Designing a nanobody against a CRM domain-containing protein from Methanocella

The target, a Methanocella CRM domain-containing protein or one domain of it: METKRILELRGQAAKIEASTHVGKNGVTPSLIDELKRQLKDNKLIKVKLLKSAVEAMPREELAKELAEKTRSELIEVKGNTVVLFKR

The starting nanobody, numbered sequentially along its chain: QVQLVESGGGLVQPGGSLRLSCAASGFTFSGNEMYWVRQPPGKGLEWVSGISDDGSDKIYADSVEGRFTIIRDNDKKMVYLQMTSLKTEDTAVYYCAKGLDYFSINNLDYEGQGTQVTVSS

Folding the sequences together gives this model.
Amino acid sequence: METKRILELRGQAAKIEASTHVGKNGVTPSLIDELKRQLKDNKLIKVKLLKSAVEAMPREELAKELAEKTRSELIEVKGNTVVLFKR
Amino acid sequence: QVQLVESGGGLVQPGGSLRLSCAASGFTFSGNEMYWVRQPPGKGLEWVSGISDDGSDKIYADSVEGRFTIIRDNDKKMVYLQMTSLKTEDTAVYYCAKGLDYFSINNLDYEGQGTQVTVSS
């Protein structure tokens, strides 16, 4: 994905609320199924990682796993917030 | 059977305070993250706050951070929402909610009947 497109998506993401919060169970099949459904409907989603999720796995690793398993693009990792996009 | 019963709502002036309560039964309360959501008049559900199973991690929507505090008592199976500096835009029906392995406003597994909070001068 081109850098200009990523910056545009980050600008859009700043205006949306987190749709899903990930807790101590981390990345599970049921979470992935839900995020895939949301990405189909909304294309651009924001996911919040609770402290307990980040303590179990670093947030950058969680973000990569979320993107890989949902087959989406990782747009931004900012604080404990992950932005995913699927065309 | 999972039950969540909200209470503590009412009519309050801007700048006022209220404390909402949620009594939980029918599941292992101490093993579950708990949430407050709200539905303003004529709008969809909005996430408000969440709390980890042991209470060590608390999160808030930007619109309420610094004004609301989520609290839990695992011995009494209660969740509370302490609201201060209330604004007219806080007017809503407030629901306590239990999610699955995660929380999503679009896929709530269990929620109660709600309690009305009205902030009006």
């Amino acid at each position: 994905m081109e850098t200009k497109r990523i910056l545009e998506l980050r600008g859009q993401a700043a205006k949306i609320e987190a749709s899903t919060h990930v807790g101590k169970n981390g990345v599970t099949p049921s979470l992935i199924d839900e995020l895939k459904r949301q990405l189909k409907d909304n294309k651009l989603i924001k996911v919040k990682l609770l402290k307990s999720a980040v303590e179990a796995m670093p947030r950058e690793e969680l973000a990569k796993e979320l993107a890989e398993k949902t087959r989406s693009e990782l747009i931004e990792v900012k604080g404990n917030t992950v932005v995913l996009f699927k065309r | 059977q999972v039950q969540l019963v909200e209470s503590g709502g009412g009519l309050v002036q801007p700048g006022g305070s209220l404390r909402l309560s949620c009594a939980a039964s029918g599941f292992t309360f101490s093993g579950n993250e708990m949430y407050w959501v709200r539905q303003p008049p004529g709008k969809g559900l909005e996430w408000v706050s969440g709390i980890s199973d042991d209470g060590s991690d608390k999160i808030y929507a930007d619109s309420v951070e610094g004004r609301f505090t989520i609290i839990r008592d695992n011995d009494k199976k209660m969740v509370y929402l302490q609201m201060t500096s209330l604004k007219t835009e806080d007017t809503a029906v407030y629901y306590c909610a239990k999610g699955l392995d995660y929380f999503s406003i679009n896929n709530l597994d269990y929620e109660g009947q709600g309690t009305q909070v009205t902030v009006s001068s």

All structures, and the effect of every sequence change, were predicted by computer rather than measured.

1. Tyr102His, in the nanobody's CDR3 loop, was predicted to bind worse than the starting design, which remained the template, the best design so far. Tyr102 had rested against the target's strand residue Thr20 and helix residues Ser30, Leu31 and Glu34, whereas the histidine could not be placed reliably. Its smaller, more polar ring probably covered this patch less well.

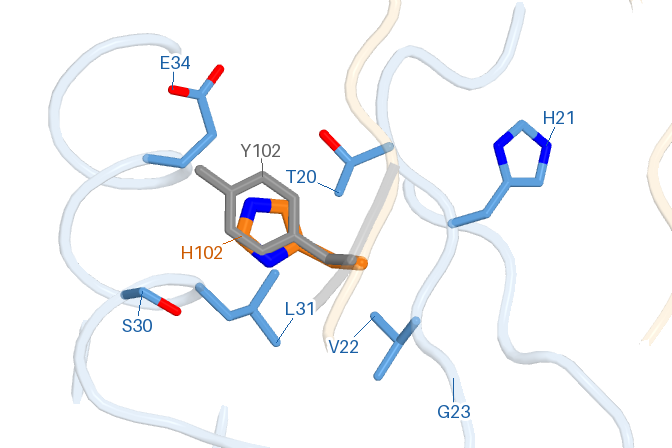
Tyr102His, with the old side chain in gray, the new one in orange, and target residues including Thr20, Ser30, Leu31 and Glu34 in blue. Dashes in these pictures mark polar contacts in a single prediction; some don't hold up in repeat predictions, and the text doesn't count them.

2. Tyr35His, just past CDR1, together with Asp101Leu and Tyr102Ile in CDR3, was predicted to destabilize the complex severely. The mutant's binding geometry was uncertain. In the template, Tyr35 only grazed target His21 and Leu50, while Asp101 lay against target Thr28 and hydrogen-bonded to Ser30. A leucine side chain cannot make that bond and isoleucine lacks tyrosine's ring, but the blame could not be apportioned.

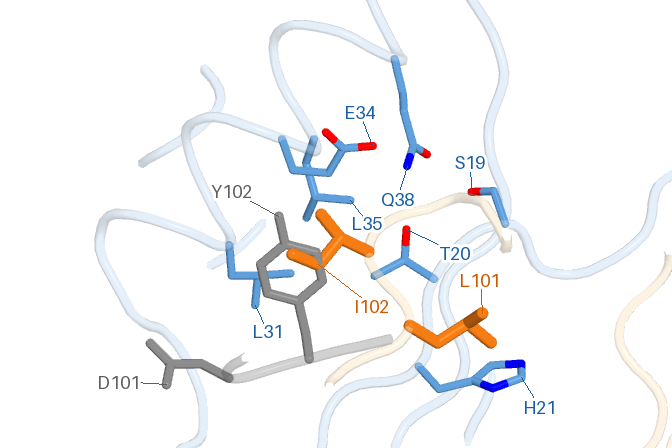
Tyr102Ile and Asp101Leu, with the mutant laid onto the template's pose, near target Thr20, His21, Leu31 and Glu34.

3. Asp101Pro alone was predicted to bind worse, and the proline had no dependable position. It offers no side-chain hydrogen bond to target Ser30 and restricts the backbone, either of which might have unsettled CDR3 beside target Thr28.

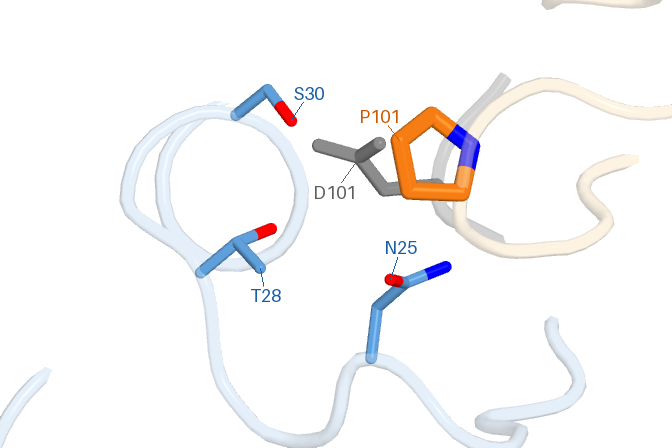
Asp101Pro beside target Asn25, Thr28 and Ser30.

4. Phe103His, also in CDR3, gave much worse predicted binding. Phe103 had leaned on the target's strand residue His21 and paired with it through a backbone hydrogen bond. The mutant yielded no trustworthy arrangement. Since histidine has the same backbone groups, the loss probably came from giving up the hydrophobic ring.

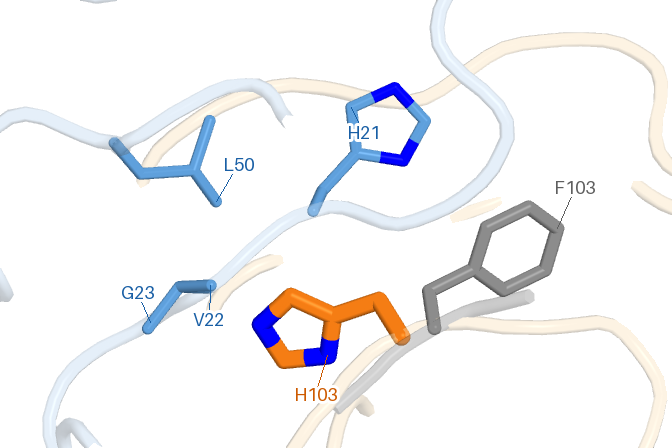
Phe103His with target His21, Val22, Gly23 and Leu50.

5. The CDR3 replacements Asp101Ser, Ile105Thr and Asn106Leu were together predicted to destabilize the complex. The template's Ile105 had only brushed target Ser19, and its Asn106 was similarly peripheral to target Glu34, Arg37 and Gln38. That made the better-connected Asp101 a plausible source of the loss, although the new contacts were too uncertain to confirm it.

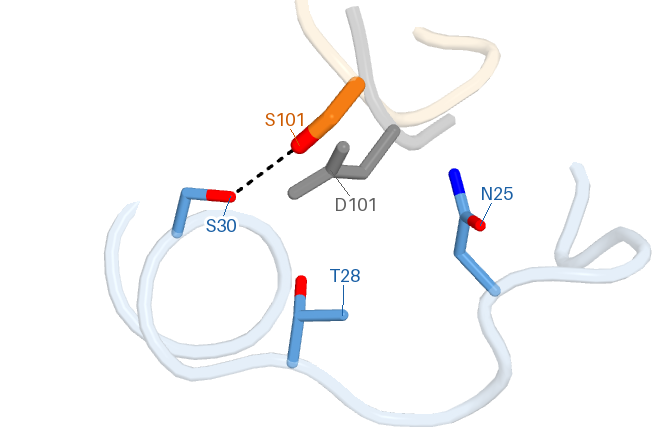
Asp101Ser near target Asn25, Thr28 and Ser30.

6. A mutant combining Tyr102Ala, Phe103Gln and Asn107Phe was predicted to bind far worse, and how it would sit was unclear. It removed the rings that had covered target His21 and the neighbouring helix. A new ring at nanobody position 107, where asparagine had scarcely reached target Glu34, apparently could not compensate.

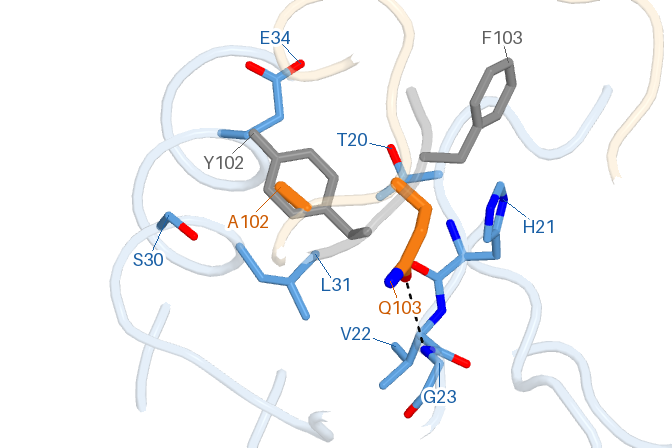
Tyr102Ala and Phe103Gln among target Thr20, His21, Ser30, Leu31 and Glu34.

7. Glu33Tyr, in CDR1, was predicted to stabilize the complex greatly, and this mutant became the template. The glutamate had hydrogen-bonded to the backbone of target Lys24, whereas the tyrosine bonded to Asn25 in the same target loop. The nanobody's CDR2 contacts shifted too: Asp54 gained packing and a salt bridge with target Lys24, and Asp57 left target Lys51 for the Lys24 backbone. The nanobody's framework residue Trp47 lost contact with target His21. The benefit may therefore have come from a better overall fit around the target loop as much as from tyrosine's own bond.

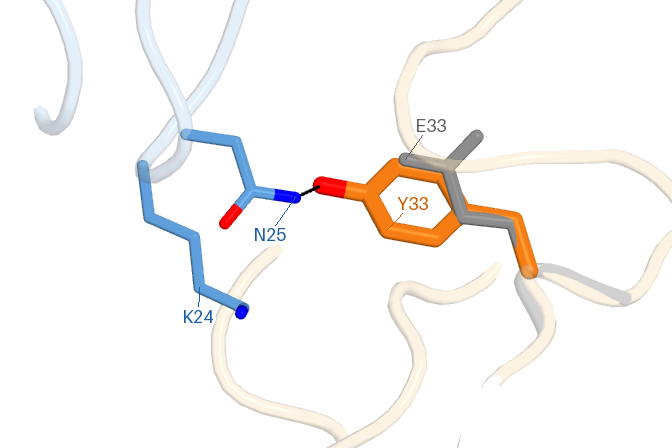
Glu33Tyr, with the old nanobody laid onto the new pose, beside target Lys24 and Asn25.

8. With Asp57Glu in CDR2 and Asn106Arg in CDR3, the nanobody was predicted to bind better, and both replacements entered the template. Glu57 kept aspartate's hydrogen bonds to target Ser52 and the Lys24 backbone, but lay against target Gly23 and Lys24 instead of Leu50. Arg106 settled onto target Ser19 and Gln38, which asparagine had only skimmed. Nearby, the nanobody's Ser104 gained hydrogen bonds to those same residues, and its Asn107 met target Arg37. Longer reach plausibly helped, though neither replacement was tested alone.

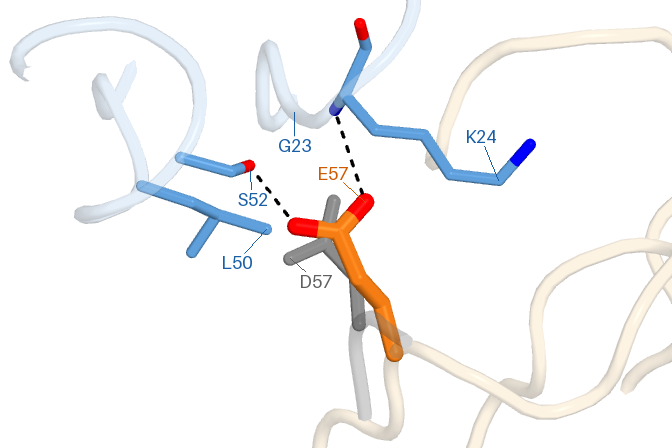
Asp57Glu with target Gly23, Lys24, Leu50 and Ser52.

9. Tyr102Phe, Ile105Thr and Asn107Ser left predicted binding essentially unchanged, so the template was kept. Phe102 retained tyrosine's contacts with the target helix and added target Thr20, suggesting that the ring mattered more than the hydroxyl. Thr105 exchanged packing against target Glu17 and Ser19 for hydrogen bonds to the Ala18 and Ser19 backbone. Ser107 bonded to target Arg37 instead of Glu34, and the nanobody's Ser104 lost its hydrogen bonds. Gains and losses may have cancelled.

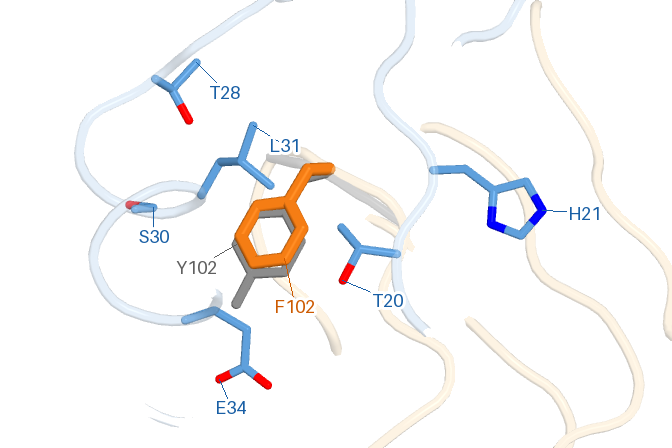
Tyr102Phe among target Thr20, Ser30, Leu31 and Glu34.

10. Pairing Tyr33Pro with Asn107Gly was predicted to destabilize the complex strongly. Neither new residue held a lasting contact, so Tyr33's bond to target Asn25 disappeared along with Asn107's hold on target Glu34 and Arg37. The nanobody's Glu57 also moved from target Gly23 and Lys24 to Leu50 and Lys51. Although its Asp101 now touched target Asn25, the fit seemed poorer at both the loop and the helix.

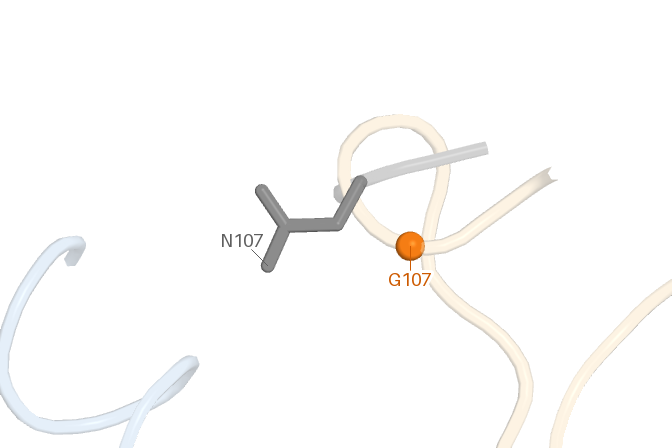
Asn107Gly, with the old nanobody laid onto the new pose and no target residue near enough to be drawn.

11. Asp53Trp in CDR2 and Ser104Thr in CDR3 made predicted binding much worse. Thr104 preserved serine's hydrogen bonds to target Gln38 and the Ser19 backbone. Trp53 lay against target Asn25 but gave up aspartate's salt bridge to Lys24, which gained a hydrogen bond from the nanobody's Ser56. The lost charge pairing was the more visible explanation, though a cost from threonine's extra methyl group could not be excluded.

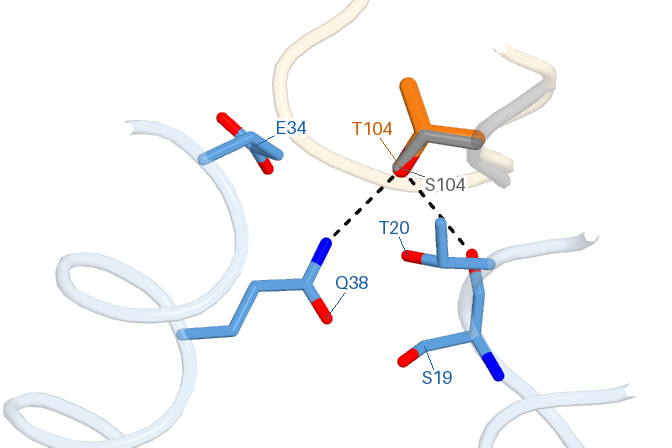
Ser104Thr beside target Ser19, Thr20, Glu34 and Gln38.

12. Asp101Thr, Phe103Asn and Asn107Glu produced a mutant predicted to bind far worse. In the template, Asp101 hydrogen-bonded to target Asn25, Thr28 and Ser30, Phe103 covered target His21 and Leu50, and Asn107 bonded to target Glu34. None of the new residues could be located with confidence. Losing the ring and bringing a negative charge toward target Glu34 were both plausible penalties.

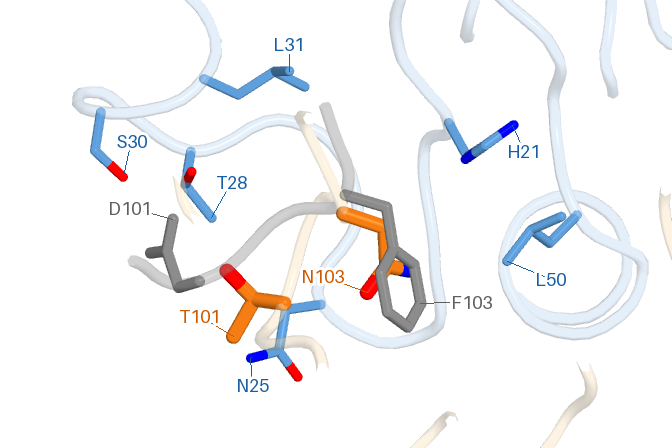
Asp101Thr and Phe103Asn with target His21, Asn25, Thr28, Ser30 and Leu50.

13. For Tyr102Lys, Phe103Tyr and Ser104Tyr together, the prediction was a heavily destabilized complex, with no well-defined geometry. A flexible, charged chain replaced the ring against target Leu31, the ring beside target His21 acquired a hydroxyl, and a bulky residue replaced the serine bonded to target Ser19 and Gln38. Any of these could have spoiled the fit.

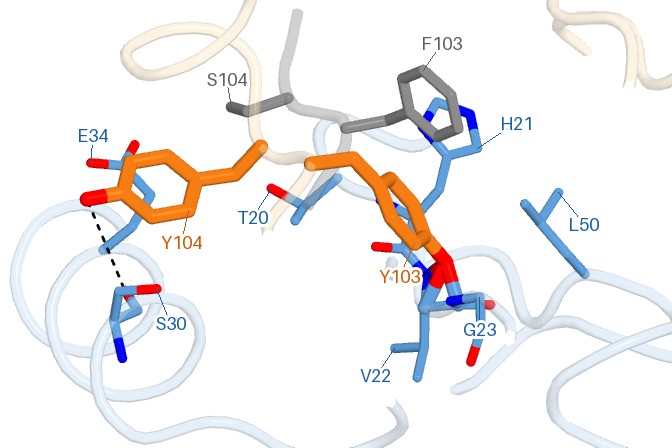
Phe103Tyr and Ser104Tyr near target Thr20, His21, Glu34 and Leu50.

14. Ser52Asp and Asp54Thr in CDR2, with Ile105Thr in CDR3, were predicted to stabilize the complex, and all were carried into the template. The nanobody's Ser52 had hardly reached target Lys24, but Asp52 pressed against it and formed a salt bridge. Thr54 held that lysine by a hydrogen bond in place of the earlier salt bridge, while the nanobody's Glu57 stopped packing against it. Thr105 kept the backbone pairing with target Ser19 and traded isoleucine's packing for a further hydrogen bond to that backbone. Because Ile105Thr had also appeared in mutants that did not improve, the relocated negative charge was an attractive but unproven explanation.

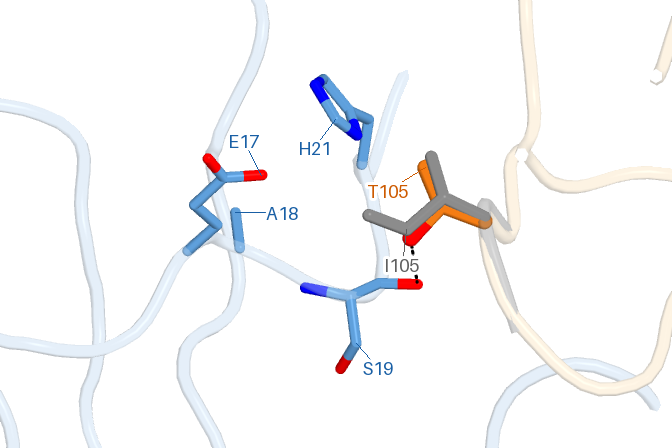
Ile105Thr alongside target Glu17, Ala18, Ser19 and His21.

15. The CDR2 pair Asp53Pro and Glu57Asp was predicted to make binding much worse. Pro53 lost the salt bridge to target Lys24 and found no stable partner. Asp57 kept glutamate's hydrogen bonds and touched target Leu50. Elsewhere in the nanobody, Asp52 no longer packed against target Lys24, and Asp101 left target Thr28 for Ser30. As in mutant 11, removing Asp53 accompanied a large loss, although proline's rigidity or the shorter side chain at 57 could have contributed.

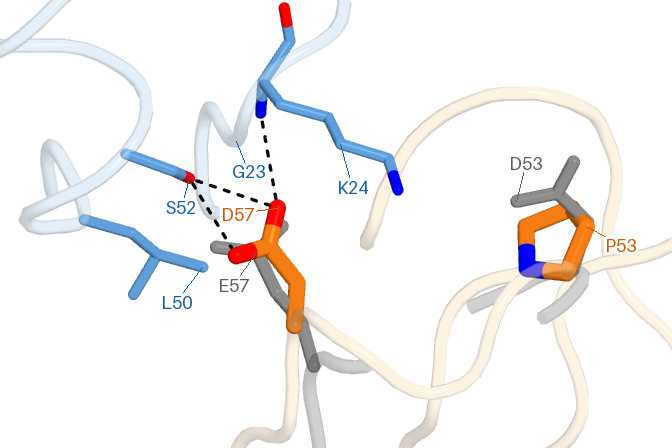
Glu57Asp and Asp53Pro around target Gly23, Lys24, Leu50 and Ser52.

16. Tyr102Arg by itself was predicted to destabilize the complex greatly. Arginine still lay against target Ser30, Leu31 and Glu34, and even added a salt bridge to Glu34, so the local contacts did not explain the result. Farther away, the nanobody's Tyr33 and Asp101 lost their hydrogen bonds to target Asn25, although some other contacts formed. The aromatic ring may have helped position the rest of the binding surface.

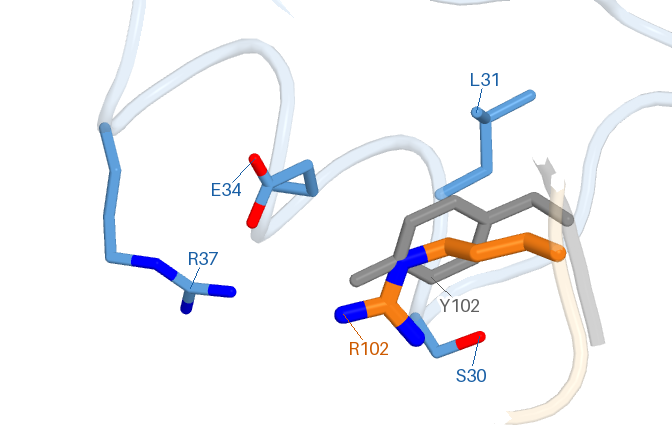
Tyr102Arg with target Ser30, Leu31, Glu34 and Arg37.

17. Ser104Asp with Asn107Ser was predicted to bind worse, leaving the template unchanged. Asp104 gave up serine's hydrogen bonds to target Ser19 and Gln38 and put a negative charge near target Glu34, where repulsion was likely. Ser107 only grazed that glutamate, to which asparagine had hydrogen-bonded. New packing by the nanobody's Glu57 on target Leu50 and its Tyr102 on target Thr20 apparently fell short of compensating.

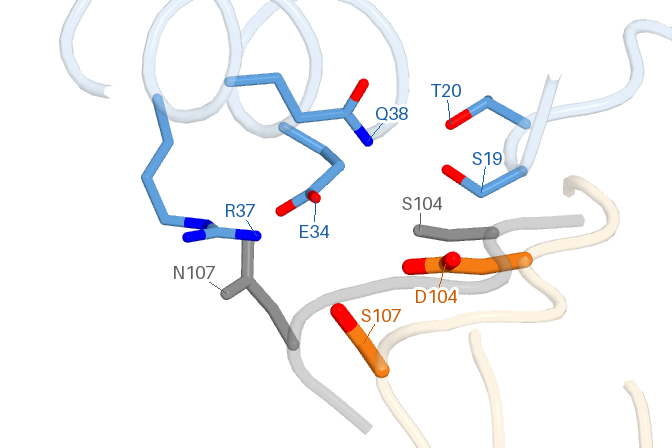
Ser104Asp and Asn107Ser beside target Ser19, Glu34, Arg37 and Gln38.

The best design overall was mutant 14, which carried Glu33Tyr, Ser52Asp, Asp54Thr, Asp57Glu, Ile105Thr and Asn106Arg. Its interface was modelled with confidence, and it was predicted to bind far better than the starting nanobody.

Its sequence: QVQLVESGGGLVQPGGSLRLSCAASGFTFSGNYMYWVRQPPGKGLEWVSGIDDTGSEKIYADSVEGRFTIIRDNDKKMVYLQMTSLKTEDTAVYYCAKGLDYFSTRNLDYEGQGTQVTVSS

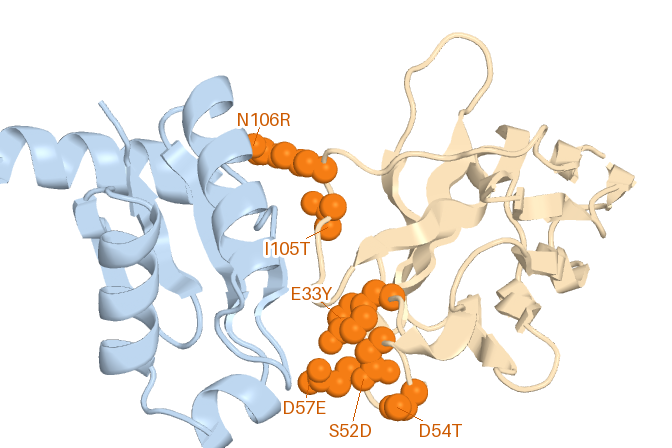
The whole final complex, with the target in pale blue, the nanobody in pale orange and side chains that differ from the start as orange spheres.

Around the target's Lys24 and Asn25 loop, the predictions favored acidic and hydrogen-bonding side chains. On the nanobody, that meant aspartates at 52 and 53 to pair with the lysine, supported by Thr54 and Glu57, and a tyrosine at 33 to reach the asparagine. Only the tyrosine's benefit was isolated by a single replacement.

Along the target's strand and helix, they favored a CDR3 with aspartate at 101, an uncharged aromatic ring at 102 (tyrosine, or possibly phenylalanine) and phenylalanine at 103 against target His21. Small hydroxyl-bearing residues at nanobody positions 104 and 105 bonded to the backbone of target Ser19, while the nanobody's Arg106 and Asn107 reached target Gln38 and Glu34, respectively.

In the nanobody, the predictions disfavored proline at 101, histidine at 102 or 103, and arginine at 102 despite its salt bridge. Less directly, the combined mutants argued against removing Tyr33 or Asp53, adding bulk at 104, or placing acidic residues at 104 or 107, close to the target's Glu34.